# Reading an antibody interface on a helical DNA-binding domain

The target is an HTH araC/xylS-type domain-containing protein from Gammaproteobacteria. Proteins of this family are typically transcription regulators that bind DNA through helix-turn-helix motifs.

Target sequence: MWVTQLANQVSLTERTLQRRFQKATGHNPNQYLQRLRVQNACDCLESTSHSFELIANQVGYEDISACRKAFINIVGLTPREFRKRF

The site is mostly helical, running from K23 to E46 and resuming from K69 to F86, with short loops around G26 and G76. It mixes charged side chains (R35, D43, E46, K69) with greasy ones (L36, V38, I74, V75, F82).

The binder is an antibody Fv, numbered sequentially along each chain. All structures and binding effects described here are computed estimates, and only experiments could confirm them.

Starting design: VH: EVQLQQSGAELVKPGSSVKISCKTSGDFFTMYHMNWVKQSHGKSLEWIGNIFPRFGLTRYNQKFKGKATLTVDKSSSTAYIQLNSLTSEDSAVYYCARGNPNFPSSGYNPFDYWGQGTTLTVSS VL: DIVMTQSPASLSASVGDTVTITCRASEFISNALTWYQQKQGGSPQLLVYAASNLADAVPSRFSGSGSGTQFSLKINRLQPEDFGTYYCQHSTISYSAFGGGTKLEIK

Co-folded model of the target and the binder:
């Protein structure tokens, strides 16, 4: 479960993260985690020339396809389209 | 709790411009698409467009290109719609609405929170 | 463009009735269909997403069904707070279309 790791990364207890997540987004912790990881992926795509495969791993995805789908769903562009434009 | 608070009602003359604000609370303002919707005569809903605040990436319904301009202020978590060259046909209630794609569904983007609406009246 | 066609445009019913509202998409949209409820004087609020999933705090007397191009919203045992206008929507990040709405009035 990634909830403990995320809570530690942002200096929150698991209960506080669940409460803050619920207040802010109205979504389960998995959707919160996906949005955080995609935000980090955007940062990496802007600041590096790393391949998307490497970036997906660095932000916590084992499955690059899952990262690509989450990125497209949240941002509305493929990682390639994002880099071309930004 | 997530809330979208819009600016107040506007009464304006034809030919002028107006800017409507939508201030949000909650985390990740920059990572949610903010949509704008027009409701004419208390009935039909029309999608105007959206903006992804992190990059200022906008998409417009073709009908509203040239009429509407979407912007954000990331530091205040506020989205804006500017409407230009107003006519009586622009009189409507305008809503902001947060798009929240339901993972893992590809491409689907329901609007989970709505502002209270801003009534715009364009009259001479 | 995808056209969303709702029927009926208006509907009169009594408290306790069961009603069904339909929505047809001009193209296949899988389950990418949302229902909103707009009470008089309020803004639209999320009611059902992905054709059949109830949003938070929505009573179980509401149910959505359908896939592809044909969708329905059913309300069992209508309560006074259920009267208002209902909208279906197909929406992606790049495109959104609403149905024309169904006004549900007290008989």
């Amino acid at each position: 479960m990634w909830v403990t790791q995320l809570a530690n990364q942002v200096s929150l207890t698991e209960r506080t993260l669940q409460r803050r997540f619920q207040k802010a987004t109205g979504h389960n912790p998995n959707q919160y985690l996906q949005r955080l990881r995609v935000q980090n992926a955007c940062d990496c795509l802007e600041s590096t020339s790393h391949s998307f495969e490497l970036i997906a791993n660095q932000v916590g995805y084992e499955d690059i396809s899952a990262c690509r789908k989450a990125f497209i769903n949240i941002v509305g562009l493929t990682p390639r389209e994002f880099r071309k434009r930004f | 709790e997530v809330q979208l608070q819009q600016s107040g009602a506007e009464l304006v003359k034809p030919g002028s411009s107006v800017k409507i604000s939508c201030k949000t609370s909650g985390d990740f303002f920059t990572m949610y698409h903010m949509n704008w919707v027009k409701q004419s005569h208390g009935k039909s809903l029309e999608w105007i467009g959206n903006i992804f605040p992190r990059f200022g990436l906008t998409r417009y319904n073709q009908k509203f290109k040239g009429k509407a301009t979407l912007t954000v202020d990331k530091s205040s978590s506020t989205a804006y719609i500017q409407l230009n060259s107003l006519t009586s046909e622009d009189s409507a209630v305008y809503y902001c609405a947060r798009g929240n794609p339901n993972f893992p569904s590809s491409g689907y983007n329901p609007f989970d929170y709505w502002g209270q609406g801003t009534t715009l009246t364009v009259s001479s | 463009d995808i056209v969303m066609t709702q029927s009926p445009a208006s509907l009169s019913a009594s408290v306790g009735d069961t009603v069904t509202i339909t929505c047809r998409a001009s193209e296949f949209i899988s389950n990418a269909l949302t229902w909103y409820q707009q009470k008089q004087g309020g803004s639209p609020q999320l009611l059902v997403y992905a054709a059949s999933n109830l949003a938070d705090a929505v009573p179980s007397r509401f149910s959505g069904s359908g896939s592809g191009t044909q969708f329905s919203l059913k309300i069992n045992r209508l309560q006074p707070e259920d009267f208002g206008t209902y909208y279906c929507q197909h929406s992606t990040i790049s495109y959104s279309a609403f149905g024309g709405g169904t006004k549900l009035e007290i008989k």

In the starting model, the heavy-chain made nearly all the contacts, and the light-chain contributed mainly I93, against the target's N73 and G76. Each mutant below was built on the running best and compared with it.

## CDR-H3 beside R35 and K69

The first mutant combined two heavy-chain CDR-H3 swaps, P101D + S106D. The modelled interface improved, and the pair became the running best. P101 had only packed on the target's N73, while S106 had made no steady contact. D101 formed a salt bridge with the target's R35 and packed on N73 and I74; D106 formed one with K69. Pairing acids with basic target residues probably helped, although N100 lost its hydrogen bond to R35 and the two swaps were not separated.

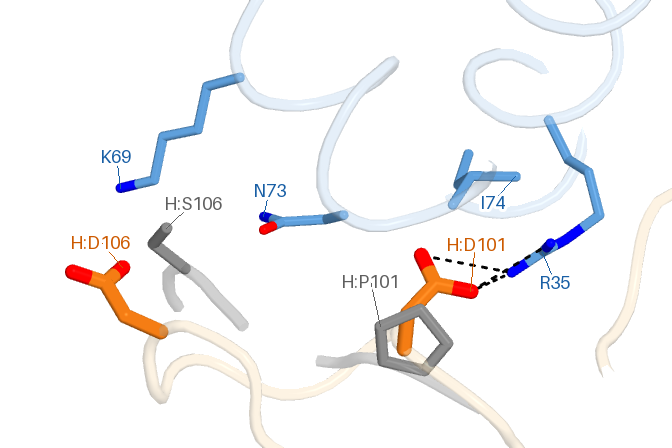
Heavy-chain P101D + S106D near target residues R35, K69, N73 and I74, with old side chains in gray, new ones in orange and target residues in blue. Only one of the repeated predictions is pictured each time, with dashes for its possible hydrogen bonds; only those that persist from model to model count as bonds in the text.

Next came D101M at the same heavy-chain position. It gave a predicted loss, so the running best kept D101. The methionine still packed on the target's N73 and I74, but the salt bridge with R35 was gone. Heavy-chain N100 regained its hydrogen bond to R35, which did not make up the difference. The likely reason is the missing negative charge, since the greasy contacts survived.

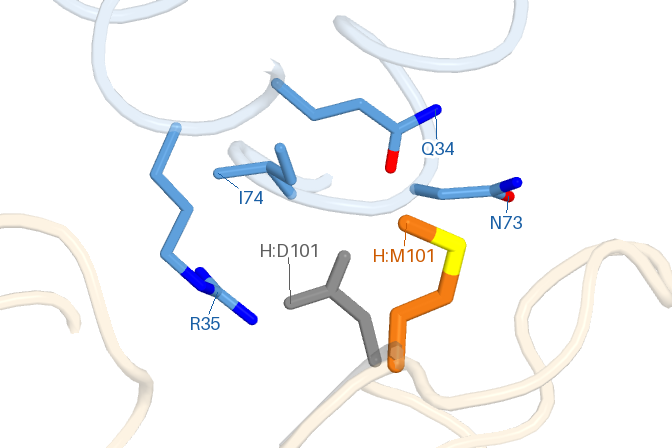
Heavy-chain D101M beside target residues Q34, R35, N73 and I74.

## CDR-H2 at V75 and CDR-H1 along the R35 helix

In heavy-chain CDR-H2, the swap F52L was tried alone. The modelled interface deteriorated greatly, and F52 stayed. This phenylalanine had packed on the target's I74 and V75; the model could not place the leucine reliably. Leucine is also hydrophobic, so greasiness alone was apparently not enough, and the larger aromatic ring may matter here.

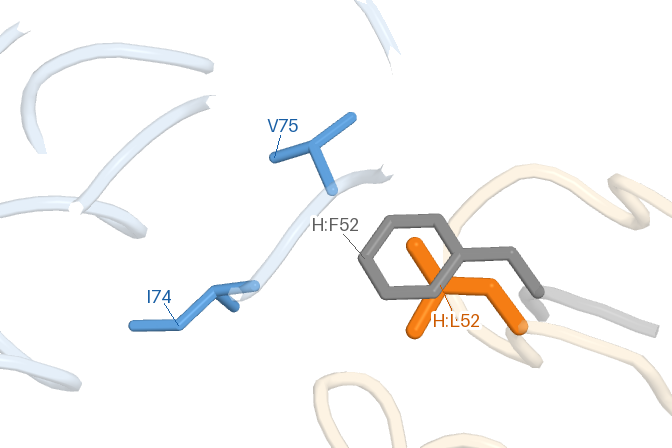
Heavy-chain F52L facing target residues I74 and V75.

Another mutant paired T30A in heavy-chain CDR-H1 with R98S in CDR-H3. It carried a large predicted loss and was set aside. T30 had only grazed the target's Q39, and R98 had sat loosely near G26 and H27; neither replacement made a steady contact. Several CDR-H1 contacts also thinned, including M31 packing on R35, while D101 and G107 gained backbone hydrogen bonds to Q31 and N73. The contacts do not show which swap did the damage.

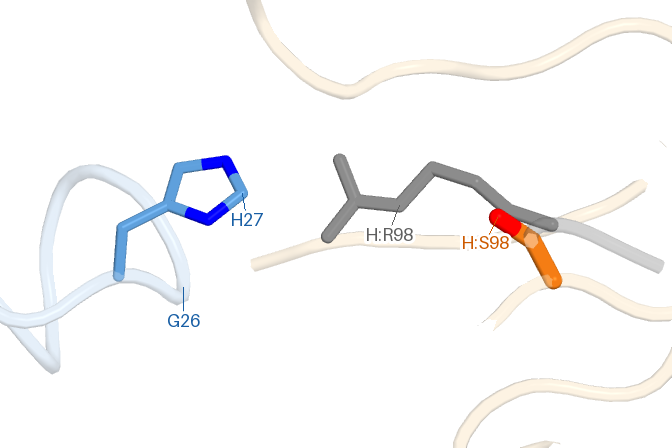
Heavy-chain R98S near target residues G26 and H27.

M31F changed a single heavy-chain residue in CDR-H1. The outcome was a large predicted loss, and M31 was retained. Both side chains packed on the target's V38 and Q39, and both residues kept the backbone hydrogen bond to R35. The phenylalanine gave up packing on R35 and picked up C42. Such a modest exchange does not explain so large a drop; a rigid ring may simply suit this spot less well than a flexible methionine.

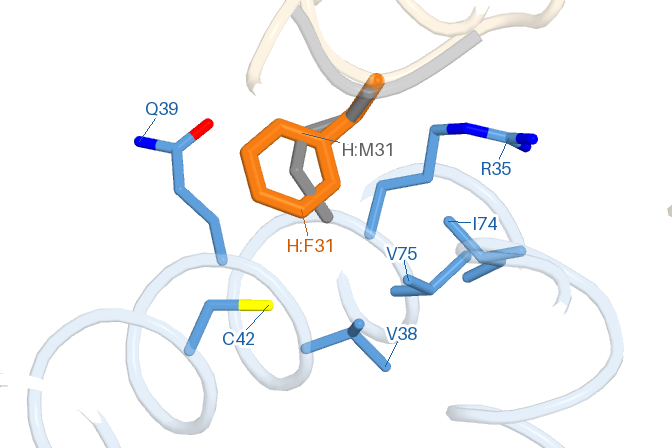
Heavy-chain M31F against target residues R35, V38, Q39, C42, I74 and V75.

R59V in heavy-chain CDR-H2 was combined with D101Y in CDR-H3. The modelled interface became far worse, and neither swap was kept. R59 had used its side chain to hydrogen-bond to the backbone of the target's G76, which valine cannot do. Y101 packed on Q34, N73 and I74 and hydrogen-bonded to N73, but lost the salt bridge with R35. Either loss could have contributed.

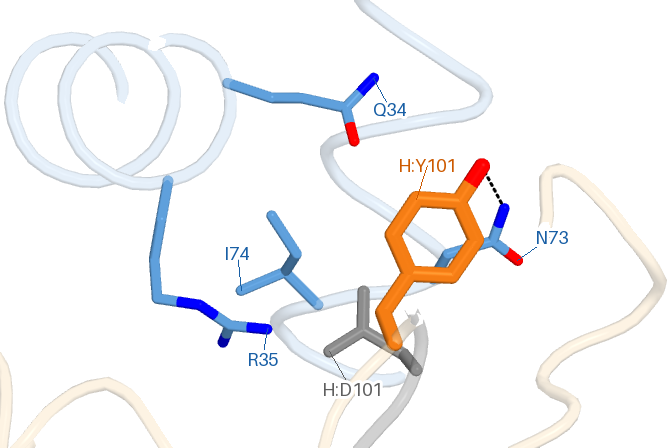
Heavy-chain D101Y beside target residues Q34, R35, N73 and I74.

The heavy-chain pair M31D + R98K again joined CDR-H1 to CDR-H3. It, too, brought a large predicted loss, leaving the running best unchanged. M31 had packed on the target's R35, V38 and Q39, and R98 had lain loosely by G26 and H27. Neither new side chain was placed reliably. A charged aspartate is a poor replacement for methionine's greasy packing, but this mutant alone cannot divide the blame.

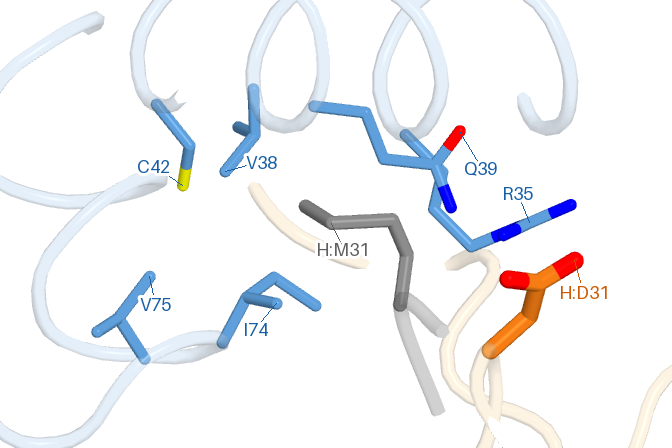
Heavy-chain M31D against target residues R35, V38, Q39, C42, I74 and V75.

## CDR-H2 along D43 and E46, with CDR-H1 alongside

R54Y in heavy-chain CDR-H2 was tested together with N100T in CDR-H3. The pair produced a predicted gain and was carried forward as the new running best. R54 had formed salt bridges with the target's D43 and E46. Y54 replaced them with hydrogen bonds to both acids and to the backbone of D43, and it packed on C42, F82 and F86. Tyrosine can combine polar and aromatic contacts, which may suit this mixed patch. Residue 100 stayed only loosely near R35 throughout, yet its share of the gain remains untested.

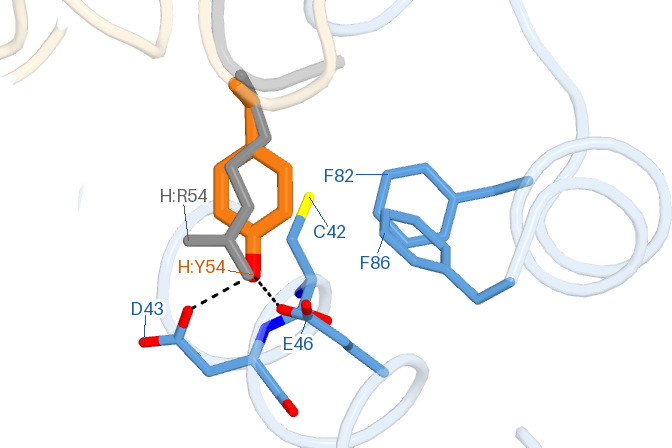
Heavy-chain R54Y among target residues C42, D43, E46, F82 and F86.

Two more heavy-chain swaps followed together: Y32F in CDR-H1 and Y113R in CDR-H3. The modelled interface deteriorated sharply, so both tyrosines stayed. F32 still packed on the target's R35 and added H27, but without a hydroxyl it could not keep the hydrogen bond to R35. Residue 113 merely shifted from a loose approach to T25 to one near G26. The lost hydroxyl is a plausible cause, though Y113R may have contributed.

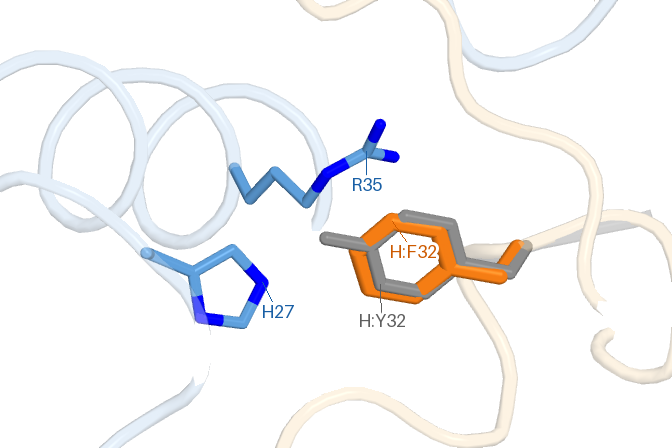
Heavy-chain Y32F beside target residues H27 and R35.

F28K + H33D placed two charged residues in heavy-chain CDR-H1. This was another large predicted loss, and the running best stood. F28 had packed on the target's Y32, R35, L36 and Q39, while H33 had packed on V75 and hydrogen-bonded to its backbone. Neither replacement had a dependable position in the model. Lysine would bring a positive charge close to R35, an unfavorable pairing, but the effects of the two swaps cannot be separated.

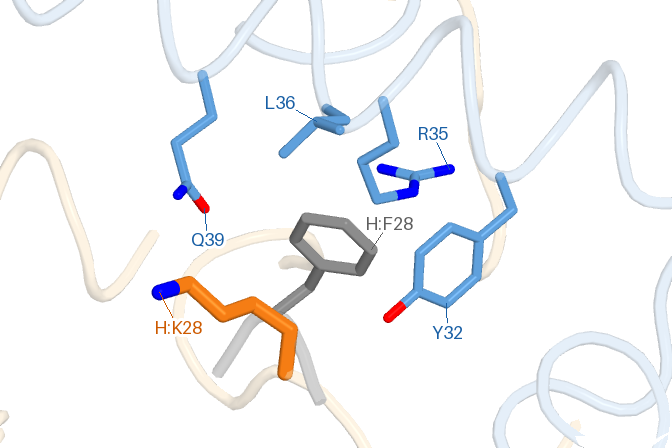
Heavy-chain F28K, laid onto the earlier design's pose, near target residues Y32, R35, L36 and Q39.

Heavy-chain CDR-H2 then received F52V + Y54F. The mutant scored a far poorer predicted interface and was not adopted. F52 had packed on the target's V75, and Y54 had combined packing on C42, F82 and F86 with hydrogen bonds to D43 and E46. Neither new side chain was reliably placed. Valine is much smaller than phenylalanine, and F54 lacks the hydroxyl needed for those polar contacts; either change might explain the result.

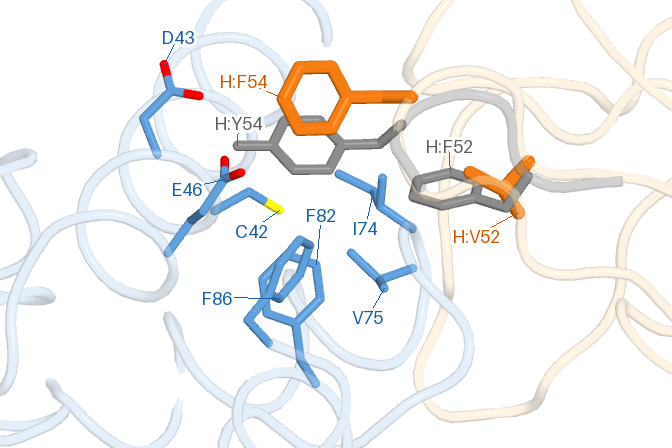
Heavy-chain Y54F + F52V, laid onto the earlier design's pose, near target residues C42, D43, E46, I74, V75, F82 and F86.

## CDR-H3 at R35, N73 and I74

D101A trimmed one heavy-chain side chain in CDR-H3. The predicted loss was large, and D101 remained. The aspartate had formed a salt bridge with the target's R35 and packed on N73 and I74, whereas the alanine had no reliable placement. Alanine offers neither the charge nor the reach, in keeping with the weaker result for D101M.

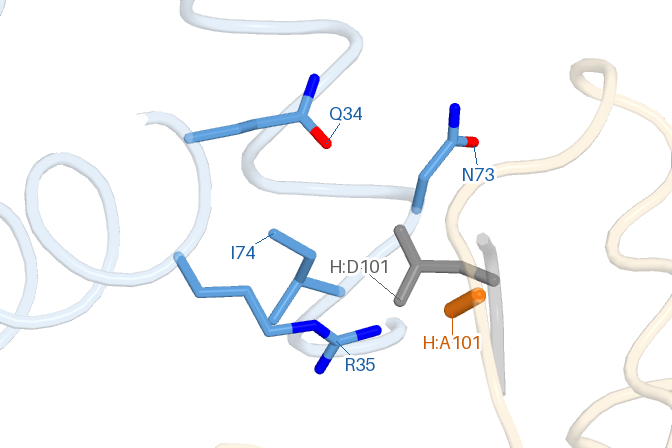
Heavy-chain D101A beside target residues Q34, R35, N73 and I74.

D101N + D106Y altered both heavy-chain aspartates in CDR-H3. The modelled interface was again far worse, so both acids were kept. They had formed salt bridges with the target's R35 and K69, and neither replacement was positioned with any certainty. Asparagine is close to aspartate in size but uncharged, so lost charge is a reasonable inference, without showing which position mattered more.

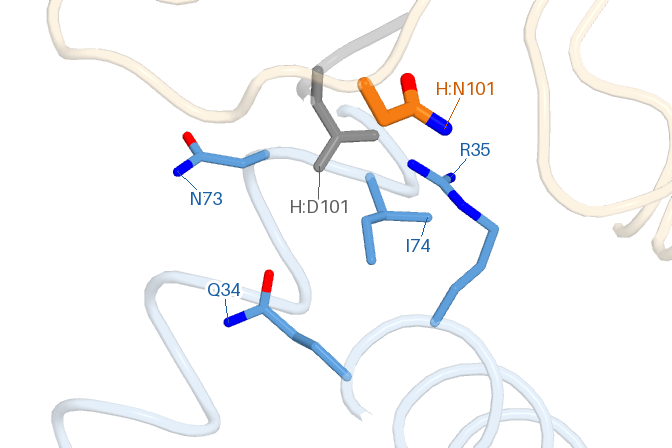
Heavy-chain D101N, laid onto the earlier design's pose, beside target residues Q34, R35, N73 and I74.

## CDR-H2 at F82 and F86, and the loops around it

F55K exchanged a greasy heavy-chain residue in CDR-H2 for a charged one. The predicted interface was essentially unchanged, and the running best kept F55. The phenylalanine had packed on the target's L77, F82, R85 and F86. The lysine retained only F86 but formed a salt bridge with E46. That new charge pairing may have offset the lost packing.

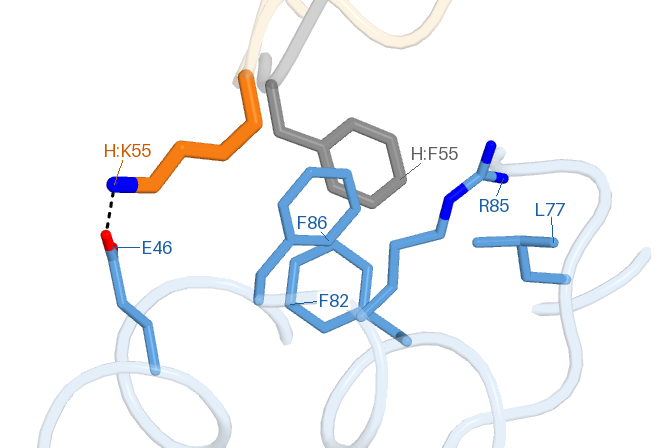
Heavy-chain F55K among target residues E46, L77, F82, R85 and F86.

F52E in heavy-chain CDR-H2 was coupled with I93K in light-chain CDR-L3. The result was a large predicted loss, and both original residues stayed. F52 had packed on the target's V75 and light-chain I93 on G76; the model settled on no clear position for either replacement. Putting charge in place of greasy side chains probably hurt, but the share due to the light-chain swap is unknown.

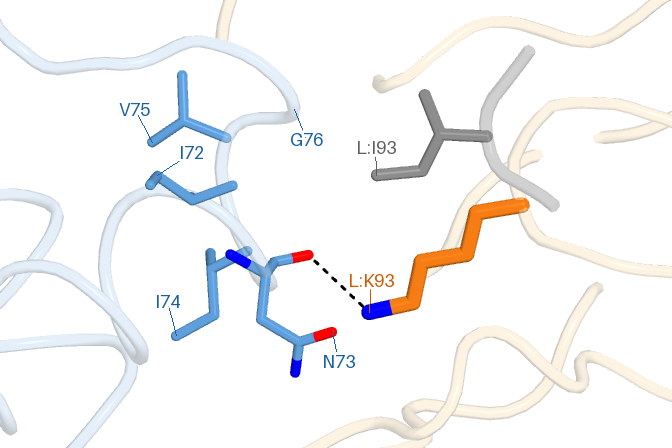
Light-chain I93K near target residues I72, N73, I74, V75 and G76.

N102L was a single heavy-chain swap in CDR-H3. It caused a steep predicted decline, and N102 was kept. The asparagine had hydrogen-bonded to the target's H27 and R35, packed on H27 and Q31, and made a backbone hydrogen bond to Q31. The leucine came only loosely near Q31. The whole pose moved, and contacts from heavy-chain H33, L57 and R59 disappeared too. Leucine's side chain cannot form hydrogen bonds, which probably contributed.

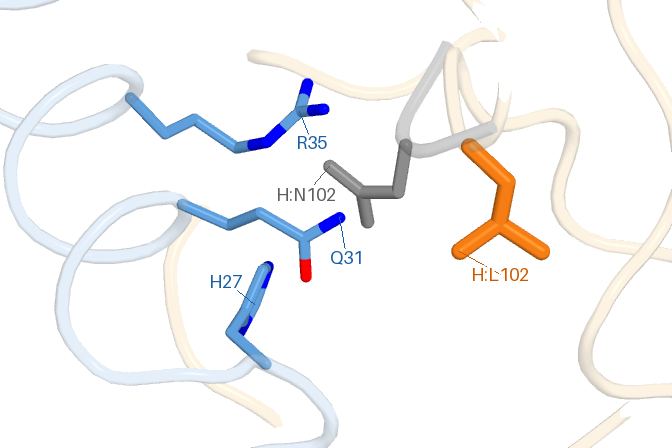
Heavy-chain N102L beside target residues H27, Q31 and R35.

R98K tested that heavy-chain CDR-H3 position by itself. The modelled interface deteriorated greatly, and the arginine remained. R98 had only a loose approach to the target's H27, and K98 had no steady contact. Elsewhere, D106 lost its salt bridge with K69 and N102 its hydrogen bond to R35. Lysine preserves the positive charge, so charge alone was not sufficient; the direct contacts do not explain why arginine mattered so much.

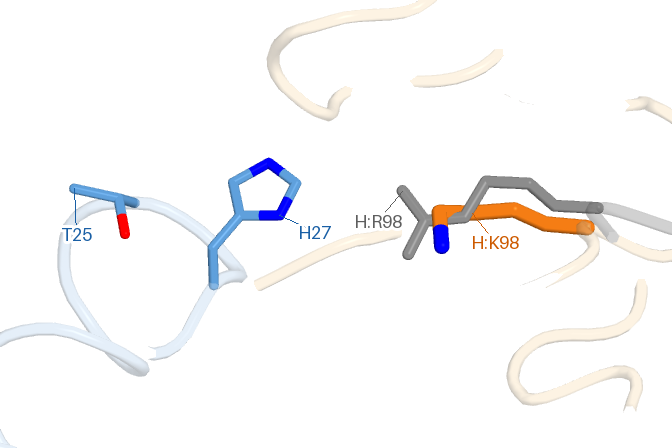
Heavy-chain R98K near target residues T25 and H27.

F55I returned to heavy-chain CDR-H2. It gave a predicted gain and replaced the running best. The isoleucine kept packing on the target's F82 and F86 but dropped L77 and R85. A compact greasy side chain evidently sufficed in the model, though the shorter contact list does not explain the improvement.

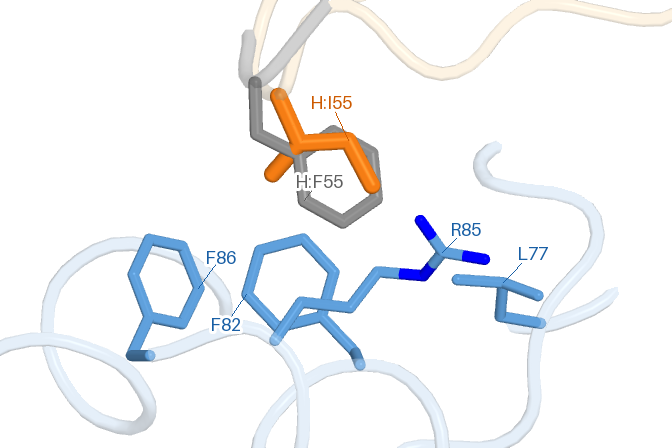
Heavy-chain F55I among target residues L77, F82, R85 and F86.

## The resulting design

The F55I mutant was the best design overall, and its predicted interface was far better than the starting one. It carried five heavy-chain swaps: P101D + S106D + R54Y + N100T + F55I.

Final design: VH: EVQLQQSGAELVKPGSSVKISCKTSGDFFTMYHMNWVKQSHGKSLEWIGNIFPYIGLTRYNQKFKGKATLTVDKSSSTAYIQLNSLTSEDSAVYYCARGTDNFPSDGYNPFDYWGQGTTLTVSS VL: DIVMTQSPASLSASVGDTVTITCRASEFISNALTWYQQKQGGSPQLLVYAASNLADAVPSRFSGSGSGTQFSLKINRLQPEDFGTYYCQHSTISYSAFGGGTKLEIK

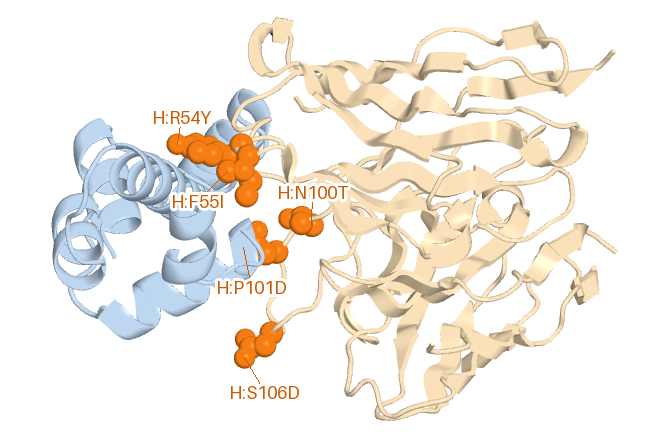
The whole final complex, with the target in pale blue, the binder in pale orange and the side chains that differ from the start shown as orange spheres.

## What this target wants from a binder

The predictions favor a heavy-chain interface that matches charge with charge and keeps its greasy contacts compact. The clearest position is 101, where aspartate reaches the target's R35. Methionine and alanine each fared worse there alone, and the tyrosine and asparagine mutants also lost ground, although those carried second swaps. Aspartate at 106, facing K69, looks useful but was never tested alone.

N102 appears to need a polar side chain able to hydrogen-bond near H27 and R35. R98 is best left as arginine: even lysine brought a large predicted loss, for reasons the contacts leave open.

In CDR-H2, the predictions favor phenylalanine at 52, against V75; leucine alone was far worse, and the valine and glutamate mutants agree within their pairs. Tyrosine at 54 suits the mixed surface of C42, D43, E46 and F82, with the caution that its swaps always came in company. Position 55 is more tolerant: isoleucine did best, while phenylalanine and lysine were about equal.

In CDR-H1, methionine at 31 was preferred to phenylalanine. Keeping Y32, F28 and H33 is the safer course, as is keeping R59 in CDR-H2 and light-chain I93, but the evidence for these comes only from combined swaps. What the predictions advise avoiding is removing the acid opposite R35, shrinking F52, or placing charge where a greasy side chain packs, unless, as with lysine at 55, an oppositely charged target residue lies within reach.